# A nanobody against a Rhodococcus transcriptional regulator

The surface we are going to look at belongs to a helix-turn-helix transcriptional regulator from Rhodococcus. The starting nanobody covered helical stretches where leucines and alanines lay among arginines and lysines, and it also reached the target's C-terminal tail.

Here is the target: MAADNIRMTPAVQAVLTLLLRHPEKEIYGYRVMDALGYSSGKTYRILARLTGANWLVRHDPGVDSVSGKPRVTYSIAPAARTTIKAALADARERERRGSRFRAHGPRLPPSIE

And here is the starting nanobody: EVQLLESGGGEVQPGGSLRLSCAASGFDFDDGDMSWYRQAPGKQREWVSTITFLDEIKYAESVKGRFTISRDNAKNTLYLQMSSLRAEDTAVYYCATMIYLRITLDYFSTTKYWGQGTLVTVKP

Backbone model:
Amino acid sequence: MAADNIRMTPAVQAVLTLLLRHPEKEIYGYRVMDALGYSSGKTYRILARLTGANWLVRHDPGVDSVSGKPRVTYSIAPAARTTIKAALADARERERRGSRFRAHGPRLPPSIE
Amino acid sequence: EVQLLESGGGEVQPGGSLRLSCAASGFDFDDGDMSWYRQAPGKQREWVSTITFLDEIKYAESVKGRFTISRDNAKNTLYLQMSSLRAEDTAVYYCATMIYLRITLDYFSTTKYWGQGTLVTVKP
């Protein structure tokens, strides 16, 4: 029962693409921020929204007692994987059709062509 | 270790059909972009078709309507169905994939892997 009104903005698409293609299945939120070049506020708002929709799983083992740092990671929810891929494909198709005036948003990494 | 193994090449008459296969291992097949390339004698390797990790499909203009790319994620196999073959389709056909190695500050780091190729000959 995932939430059904995720707006597929360029930033949301970039976060989801990163998580789908990341070599490790779980990624720290700060790595998402660093990889995409977004502010922490923007990054964590997107991660929280996607987690609330059950598209992502937030893994919170608590604070590392040695370092004192949070160890929160995020991964694609297995049950949402197909839905997420379909949403990304649809958003990219709509952007292709309307790209004459669309502002440049994040793009997927280079594909083999 | 990434391995790509093409098969299904051979000789065919003009107008004929062939189906190429590429067996893949050593990476997460469902999340990879998969492509076909070809190289004719004396020419540079050229892109033929790609199926992305989102199942988006693109073709080179020279093969549109004649070639069909597909994949079977359960068998970790990429396919190229070729029809209406012409002499200019004669080439060694290569399967290729891109693997993401790490996340940098602003971008993914990627490496492209190739198979050994399979020869398709369309007789004059």

Residues are numbered sequentially along each chain, without an antibody numbering scheme. Everything I say about structures and binding comes from computed predictions, with nothing measured. Each mutant was built on the best design so far and compared with it.

## CDR3 and the target's tail

Let's begin with aspartate in place of Tyr100, in the binder's CDR3. The calculation disfavored it. The tyrosine had rested against the target's Arg21 and against Pro109 in the tail, whereas the mutant could not be placed with confidence. An aromatic ring offers a broad face to both arginine and proline, and a short carboxylate probably could not stand in for it. The starting design was kept.

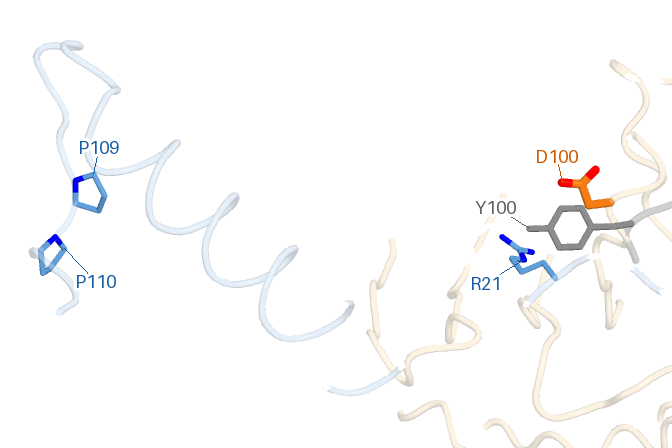
Aspartate (orange) in place of Tyr100 (gray), with the target's Arg21, Pro109 and Pro110 in blue. Dashes in these pictures mark polar contacts in a single prediction; the discussion ignores those that don't recur across predictions.

The next mutant had leucine in place of Ile103 and proline in place of Tyr107, both in CDR3. It scored above the start. Leu103 kept the isoleucine's contacts with the target's Leu18 and His22, and traded Ala35 for Ile27. Tyr107 had made no consistent contact, but Pro107 lay against the target's Ala35 and formed a backbone hydrogen bond to His22.

Elsewhere, the binder's Asp31 gained a backbone hydrogen bond to target Arg21, and its Arg102 met target Glu24. Proline may have steadied the loop, though we cannot divide the credit between the changes. Both were carried forward.

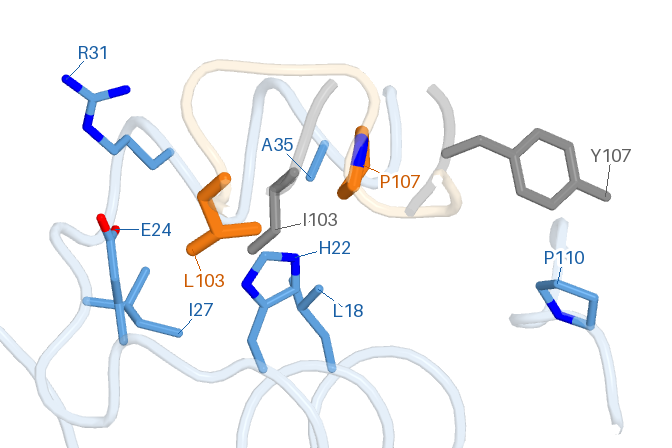
Leucine in place of Ile103 and proline in place of Tyr107, with target residues including Leu18, His22, Ile27 and Ala35.

## CDR1, CDR2 and the helix around Leu88

Now take serine in place of Gly32 in CDR1, together with aspartate in place of Leu54 in CDR2. Predicted binding was far weaker, and neither change was kept. Gly32 had only grazed the target's Arg21, while Leu54 had nestled among Lys85, Leu88, Ala89 and Arg92 on a target helix. The mutant had no reliable binding arrangement. I suspect the cost of putting a charge against that largely nonpolar patch, but the serine may have contributed too.

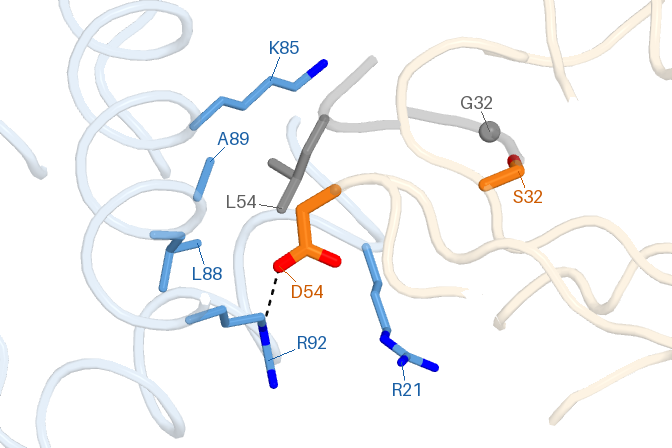
Aspartate in place of Leu54 and serine in place of Gly32, with the target's Arg21, Lys85, Leu88, Ala89 and Arg92.

## The target's His22 loop and its flanking helices

Valine in place of Thr104, in CDR3, was predicted to be harmless but brought no gain. This swapped a hydroxyl for a methyl group in a side chain of much the same shape. Threonine had leaned on the target's Arg31, and valine only brushed it. The binder's Leu103 also lost touch with target Leu18, and Pro107 lost its hydrogen bond to target His22. Those losses apparently mattered little, and threonine stayed.

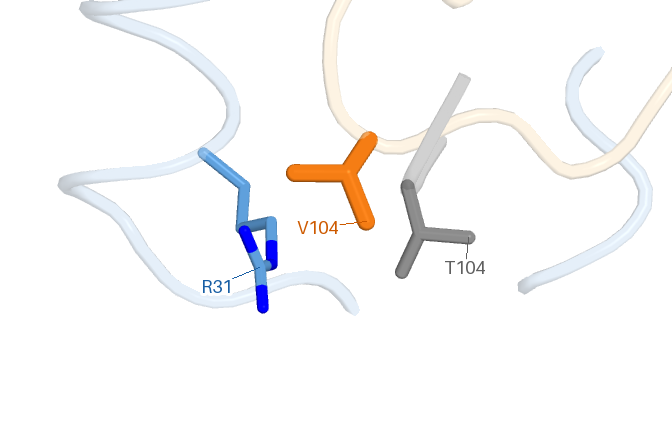
Valine in place of Thr104, with the target's Arg31.

Over in CDR1, asparagine in place of Asp31 was favored by the calculation. The aspartate had formed salt bridges with the target's Lys25 and Arg81. Asparagine gave those up, kept the backbone hydrogen bond to Arg21 and settled against the target's Leu20.

Why might that be a good trade? Exposed salt bridges are often worth little, because water already solvates both partners well, and a neutral amide may have been easier to tuck against the target. This mutant became the best design so far.

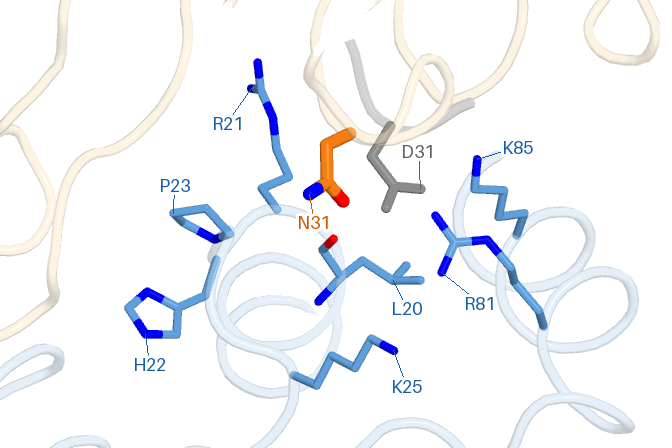
Asparagine in place of Asp31, with target residues including Leu20, Arg21, Lys25 and Arg81.

With phenylalanine in place of Leu103, in CDR3, predicted binding hardly moved. In the best design so far, the leucine touched the target's Leu18 and His22, whereas the larger ring lay against Glu24. Meanwhile the binder's Tyr100 gained a hydrogen bond to target Arg21, and its Arg102 reached target Pro23. The loop seems to have exchanged one set of contacts for a comparable one. Leucine was retained.

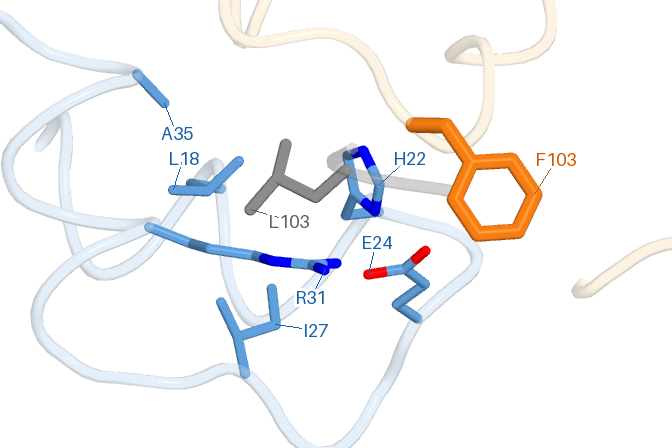
Phenylalanine in place of Leu103, with target residues including Leu18, His22 and Glu24.

Glutamine in place of Gly32, in CDR1, scored level with the best design so far. Where glycine had scarcely reached the target's Arg21, glutamine made a hydrogen bond to that residue's backbone. So there was room for a side chain here, but the cost of ordering a flexible one and stripping its water may have cancelled the benefit. Glycine remained.

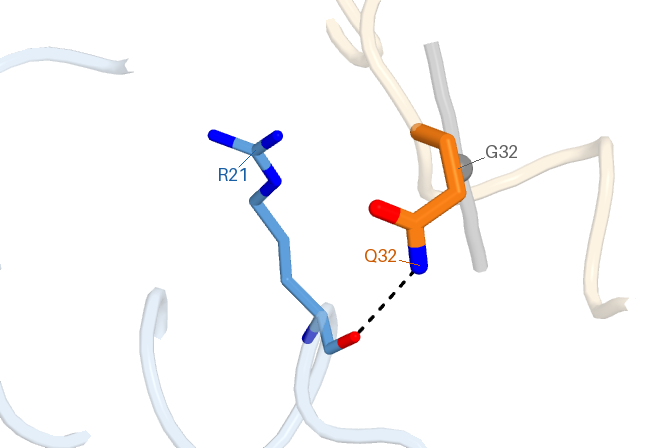
Glutamine in place of Gly32, with the target's Arg21.

What about tryptophan in place of Asp28, also in CDR1? The calculation was indifferent. The aspartate had made only glancing contact with the target's Arg81. The tryptophan lay along target Lys25, and the binder's Leu103 picked up a backbone hydrogen bond to target Glu24. That such different side chains did equally well suggests a tolerant position at the rim of the interface. The change was not adopted.

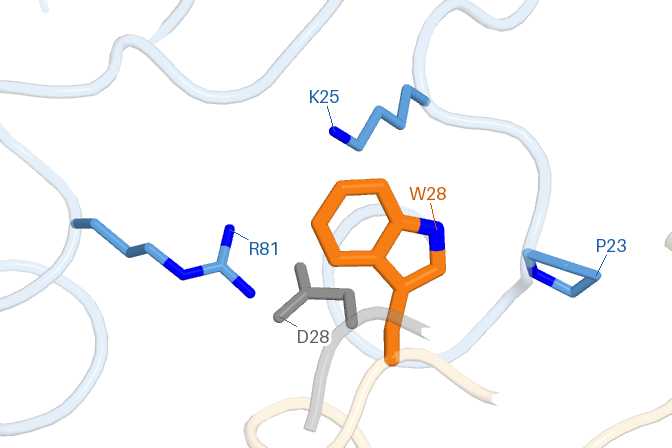
Tryptophan in place of Asp28, with the target's Pro23, Lys25 and Arg81.

## The surface around the target's Leu20 and Lys85

Alanine in place of Asp30 in CDR1 came paired with tryptophan in place of Leu54 in CDR2. Together they were predicted to be very harmful, and both were dropped. Asp30 had made a backbone hydrogen bond to the target's Lys85, and Leu54 had fitted against the same helix, at Leu88 and its neighbors. No dependable model of the mutant complex emerged. Tryptophan may have been too bulky for the leucine's niche, although this pair did not separate its effect from the alanine's.

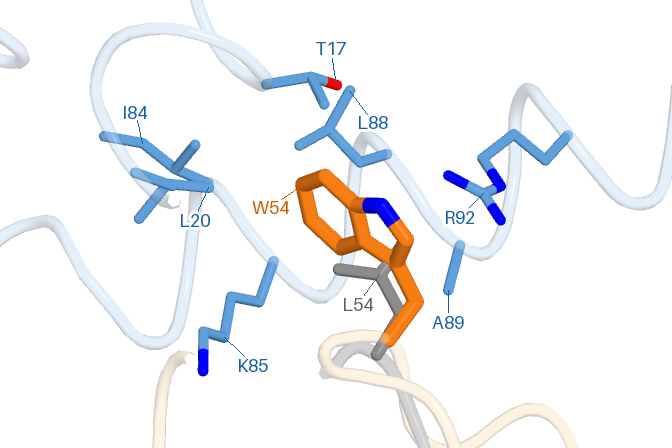
Tryptophan in place of Leu54, laid onto the earlier design's pose, with target residues including Leu20, Lys85, Leu88 and Arg92.

Glutamate in place of Asn31, in CDR1, scored below the best design so far. The backbone hydrogen bond to the target's Arg21 survived, and glutamate added side-by-side contact with that arginine and a salt bridge to target Lys25. The contact with target Leu20, however, was gone. Notice that both acids tried here made salt bridges and both trailed asparagine, which suggests that this spot suited a neutral side chain despite the positive charges nearby. Asn31 stayed.

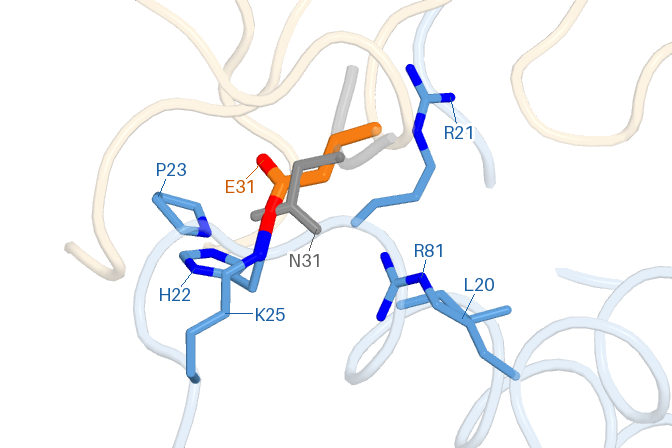
Glutamate in place of Asn31, with target residues including Leu20, Arg21 and Lys25.

Then came glutamate in place of Leu54, alone, and the calculation strongly disfavored it. Leucine had been seated against the target's Lys85, Leu88, Ala89 and Arg92, but with glutamate the binder's position became uncertain. You might expect lysine and arginine to welcome an acid. Their charges sit at the ends of long hydrocarbon stems, though, and those stems probably helped to line a greasy niche. Leucine was kept.

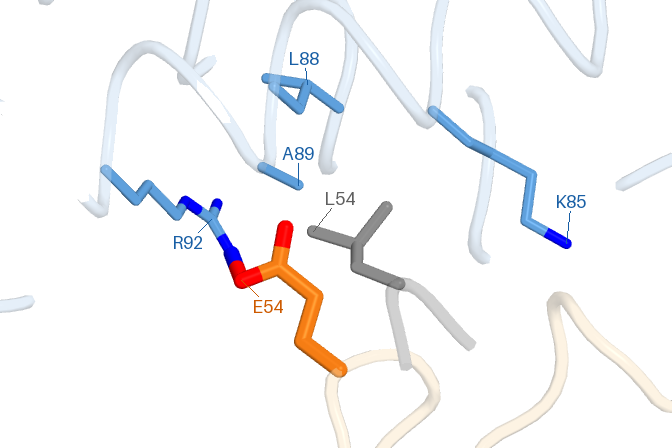
Glutamate in place of Leu54, with the target's Lys85, Leu88, Ala89 and Arg92.

Another mutant combined glycine in place of Asp28 with isoleucine in place of Leu54. Predicted binding was about the same. Gly28 had no lasting contact where aspartate had made only a faint one, and isoleucine met the same target residues as leucine.

The binder's Glu56 drew against target Arg92 and its Met98 gained a backbone hydrogen bond to target Arg21, while Asp30 lost its bond to target Lys85. The niche apparently accepted another hydrophobic side chain of leucine's size. Neither change was carried forward.

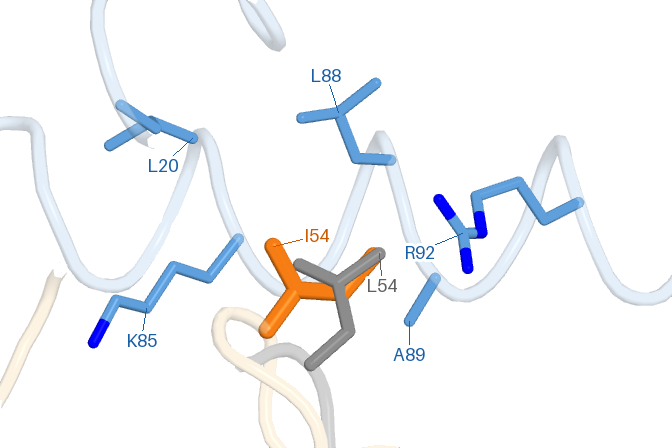
Isoleucine in place of Leu54, with the target's Leu20, Lys85, Leu88, Ala89 and Arg92.

## CDR3 beside the target's Glu24

Histidine in place of Arg102 was neither favored nor disfavored. Arginine had lain against the target's Glu24 and formed a salt bridge with it, while the shorter histidine merely skimmed His22, Pro23 and Glu24. Elsewhere, the binder's Thr52 met target Ile112, and its Leu103 gained a backbone hydrogen bond to target His22. Perhaps these compensated, or perhaps the salt bridge had contributed little. Arginine remained.

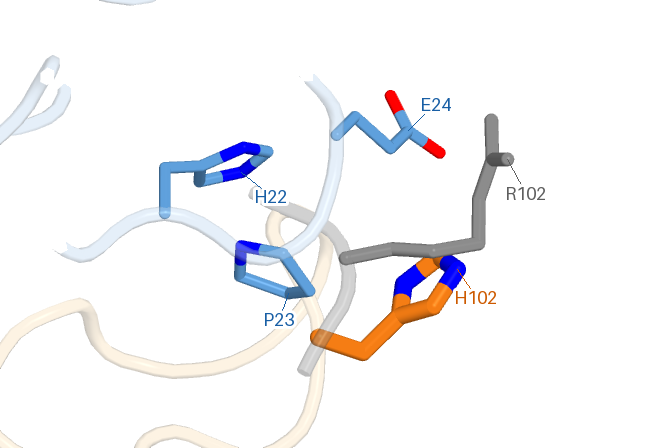
Histidine in place of Arg102, with the target's His22, Pro23 and Glu24.

## CDR2 between the target's helices

Tryptophan in place of Phe53 scored far below the best design so far. Phenylalanine had linked separate parts of the target, with its ring against Leu20 and Arg21 and its backbone hydrogen-bonded to Lys85. With tryptophan, the calculation found no convincing placement for the binder. Since both residues are aromatic, I would infer that size and shape mattered here, and that the larger ring did not fit. Phenylalanine stayed.

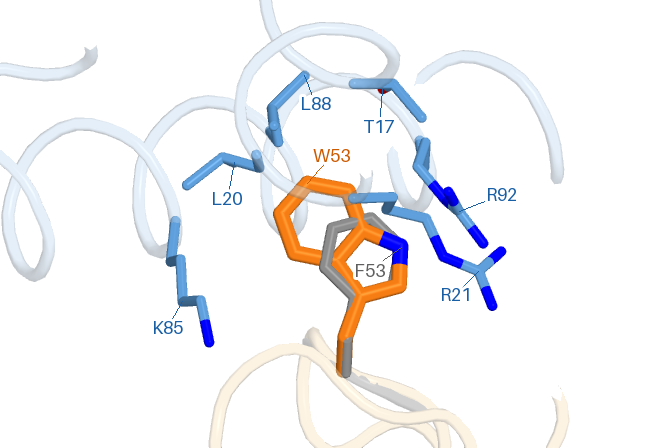
Tryptophan in place of Phe53, laid onto the earlier design's pose, with target residues including Thr17, Leu20, Arg21 and Lys85.

Further along CDR2, tyrosine in place of Glu56 made predicted binding much weaker. Glutamate had formed a salt bridge with the target's Arg92. In the mutant, the binder sat differently on the target, with the tyrosine against Arg21. That charge pair may have helped to orient CDR2, or the ring may have been hard to accommodate in the original arrangement. Glutamate was retained.

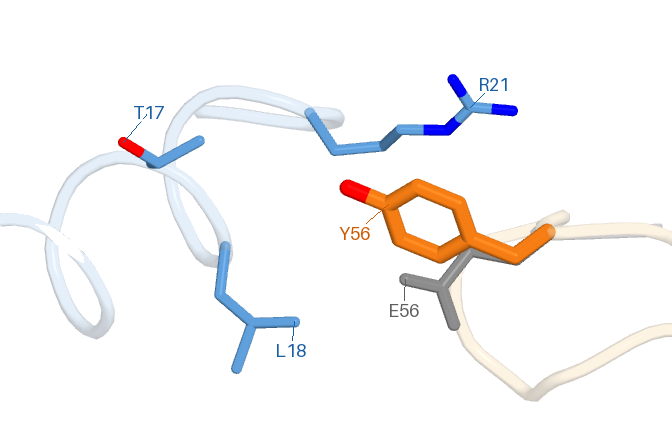
Tyrosine in place of Glu56, with the old binder laid onto the new pose and the target's Thr17, Leu18 and Arg21 drawn.

## The flank of CDR3

Consider now arginine in place of Phe108. It was predicted to be helpful, and this mutant became the best design so far. Yet neither the outgoing phenylalanine nor the arginine was in regular contact with the target.

What we saw was a shift in the binder's position. Its Leu105 came against the target's Ala14 and Thr17, and its Met98 gained a backbone hydrogen bond to target Arg21. In exchange, Arg102 lost its contact and salt bridge with target Glu24, and Pro107 left target Ala35. The benefit was presumably indirect, since the contacts do not explain why arginine produced the shift.

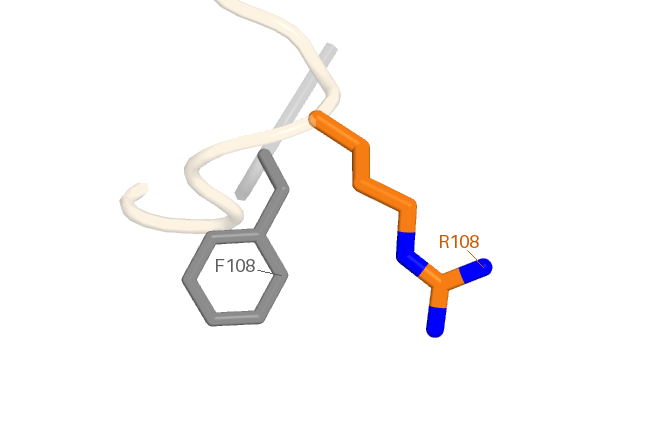
Arginine in place of Phe108, with the old binder laid onto the new pose and no target residue close enough to be drawn.

## CDR2 beside the target's Arg92

Glutamine in place of Leu54 was heavily disfavored by the calculation. It still touched the target's Leu88 and Arg92, and even hydrogen-bonded to the arginine, but leucine's contacts with Lys85 and Ala89 were lost. Glutamine is uncharged, so the trouble at this position seems to have extended to polar side chains more generally. Leucine stayed.

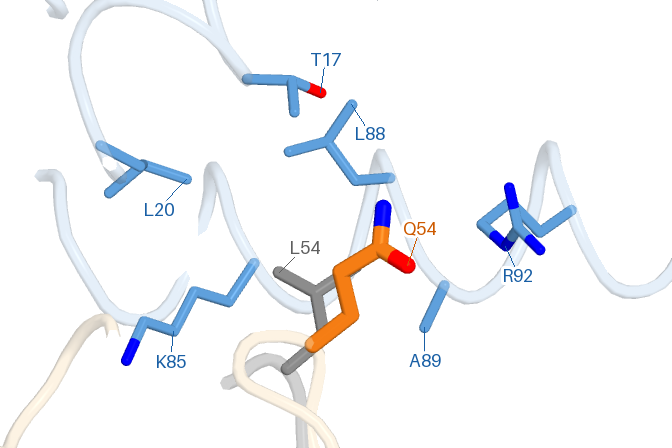
Glutamine in place of Leu54, with target residues including Lys85, Leu88, Ala89 and Arg92.

## The interface as a whole

The best design overall had asparagine in place of Asp31, leucine in place of Ile103, proline in place of Tyr107 and arginine in place of Phe108. It scored far above the start, and its interface was predicted with confidence.

Here is its sequence: EVQLLESGGGEVQPGGSLRLSCAASGFDFDNGDMSWYRQAPGKQREWVSTITFLDEIKYAESVKGRFTISRDNAKNTLYLQMSSLRAEDTAVYYCATMIYLRLTLDPRSTTKYWGQGTLVTVKP

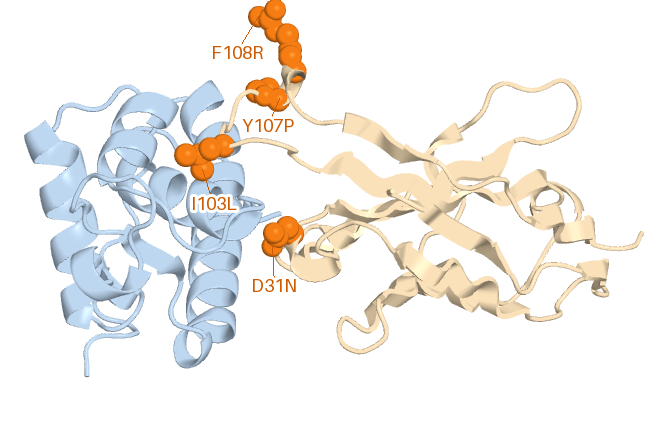
The whole final complex, with the target in pale blue, the binder in pale orange and the side chains that differ from the start as orange spheres.

So what did this target want from a binder? In CDR2, the predictions favored a medium-sized aliphatic residue at position 54, leucine or isoleucine, against the target's Leu88 and Ala89. They also favored Phe53 against target Leu20 and Arg21, and Glu56, which in the final model paired with target Arg92 and Arg96.

Around the target's Arg21, they preferred neutral Asn31 and aromatic Tyr100. The binder's Asp33 also formed a salt bridge there, although it was never varied. In CDR3, Leu103 and Leu105 covered the surface around target Leu18, Ala35 and Leu36, with Pro107 favored alongside Leu103 and Arg108 apparently helping indirectly. Binder positions 28, 32, 102 and 104 tolerated changes without gaining from them.

As for what to avoid, the predictions argued against polar or acidic residues at binder position 54, and probably bulky ones too. They also went against tryptophan at 53, tyrosine at 56 and acids at 31 or 100. Even on this basic surface, they favored a snug fit over added negative charge.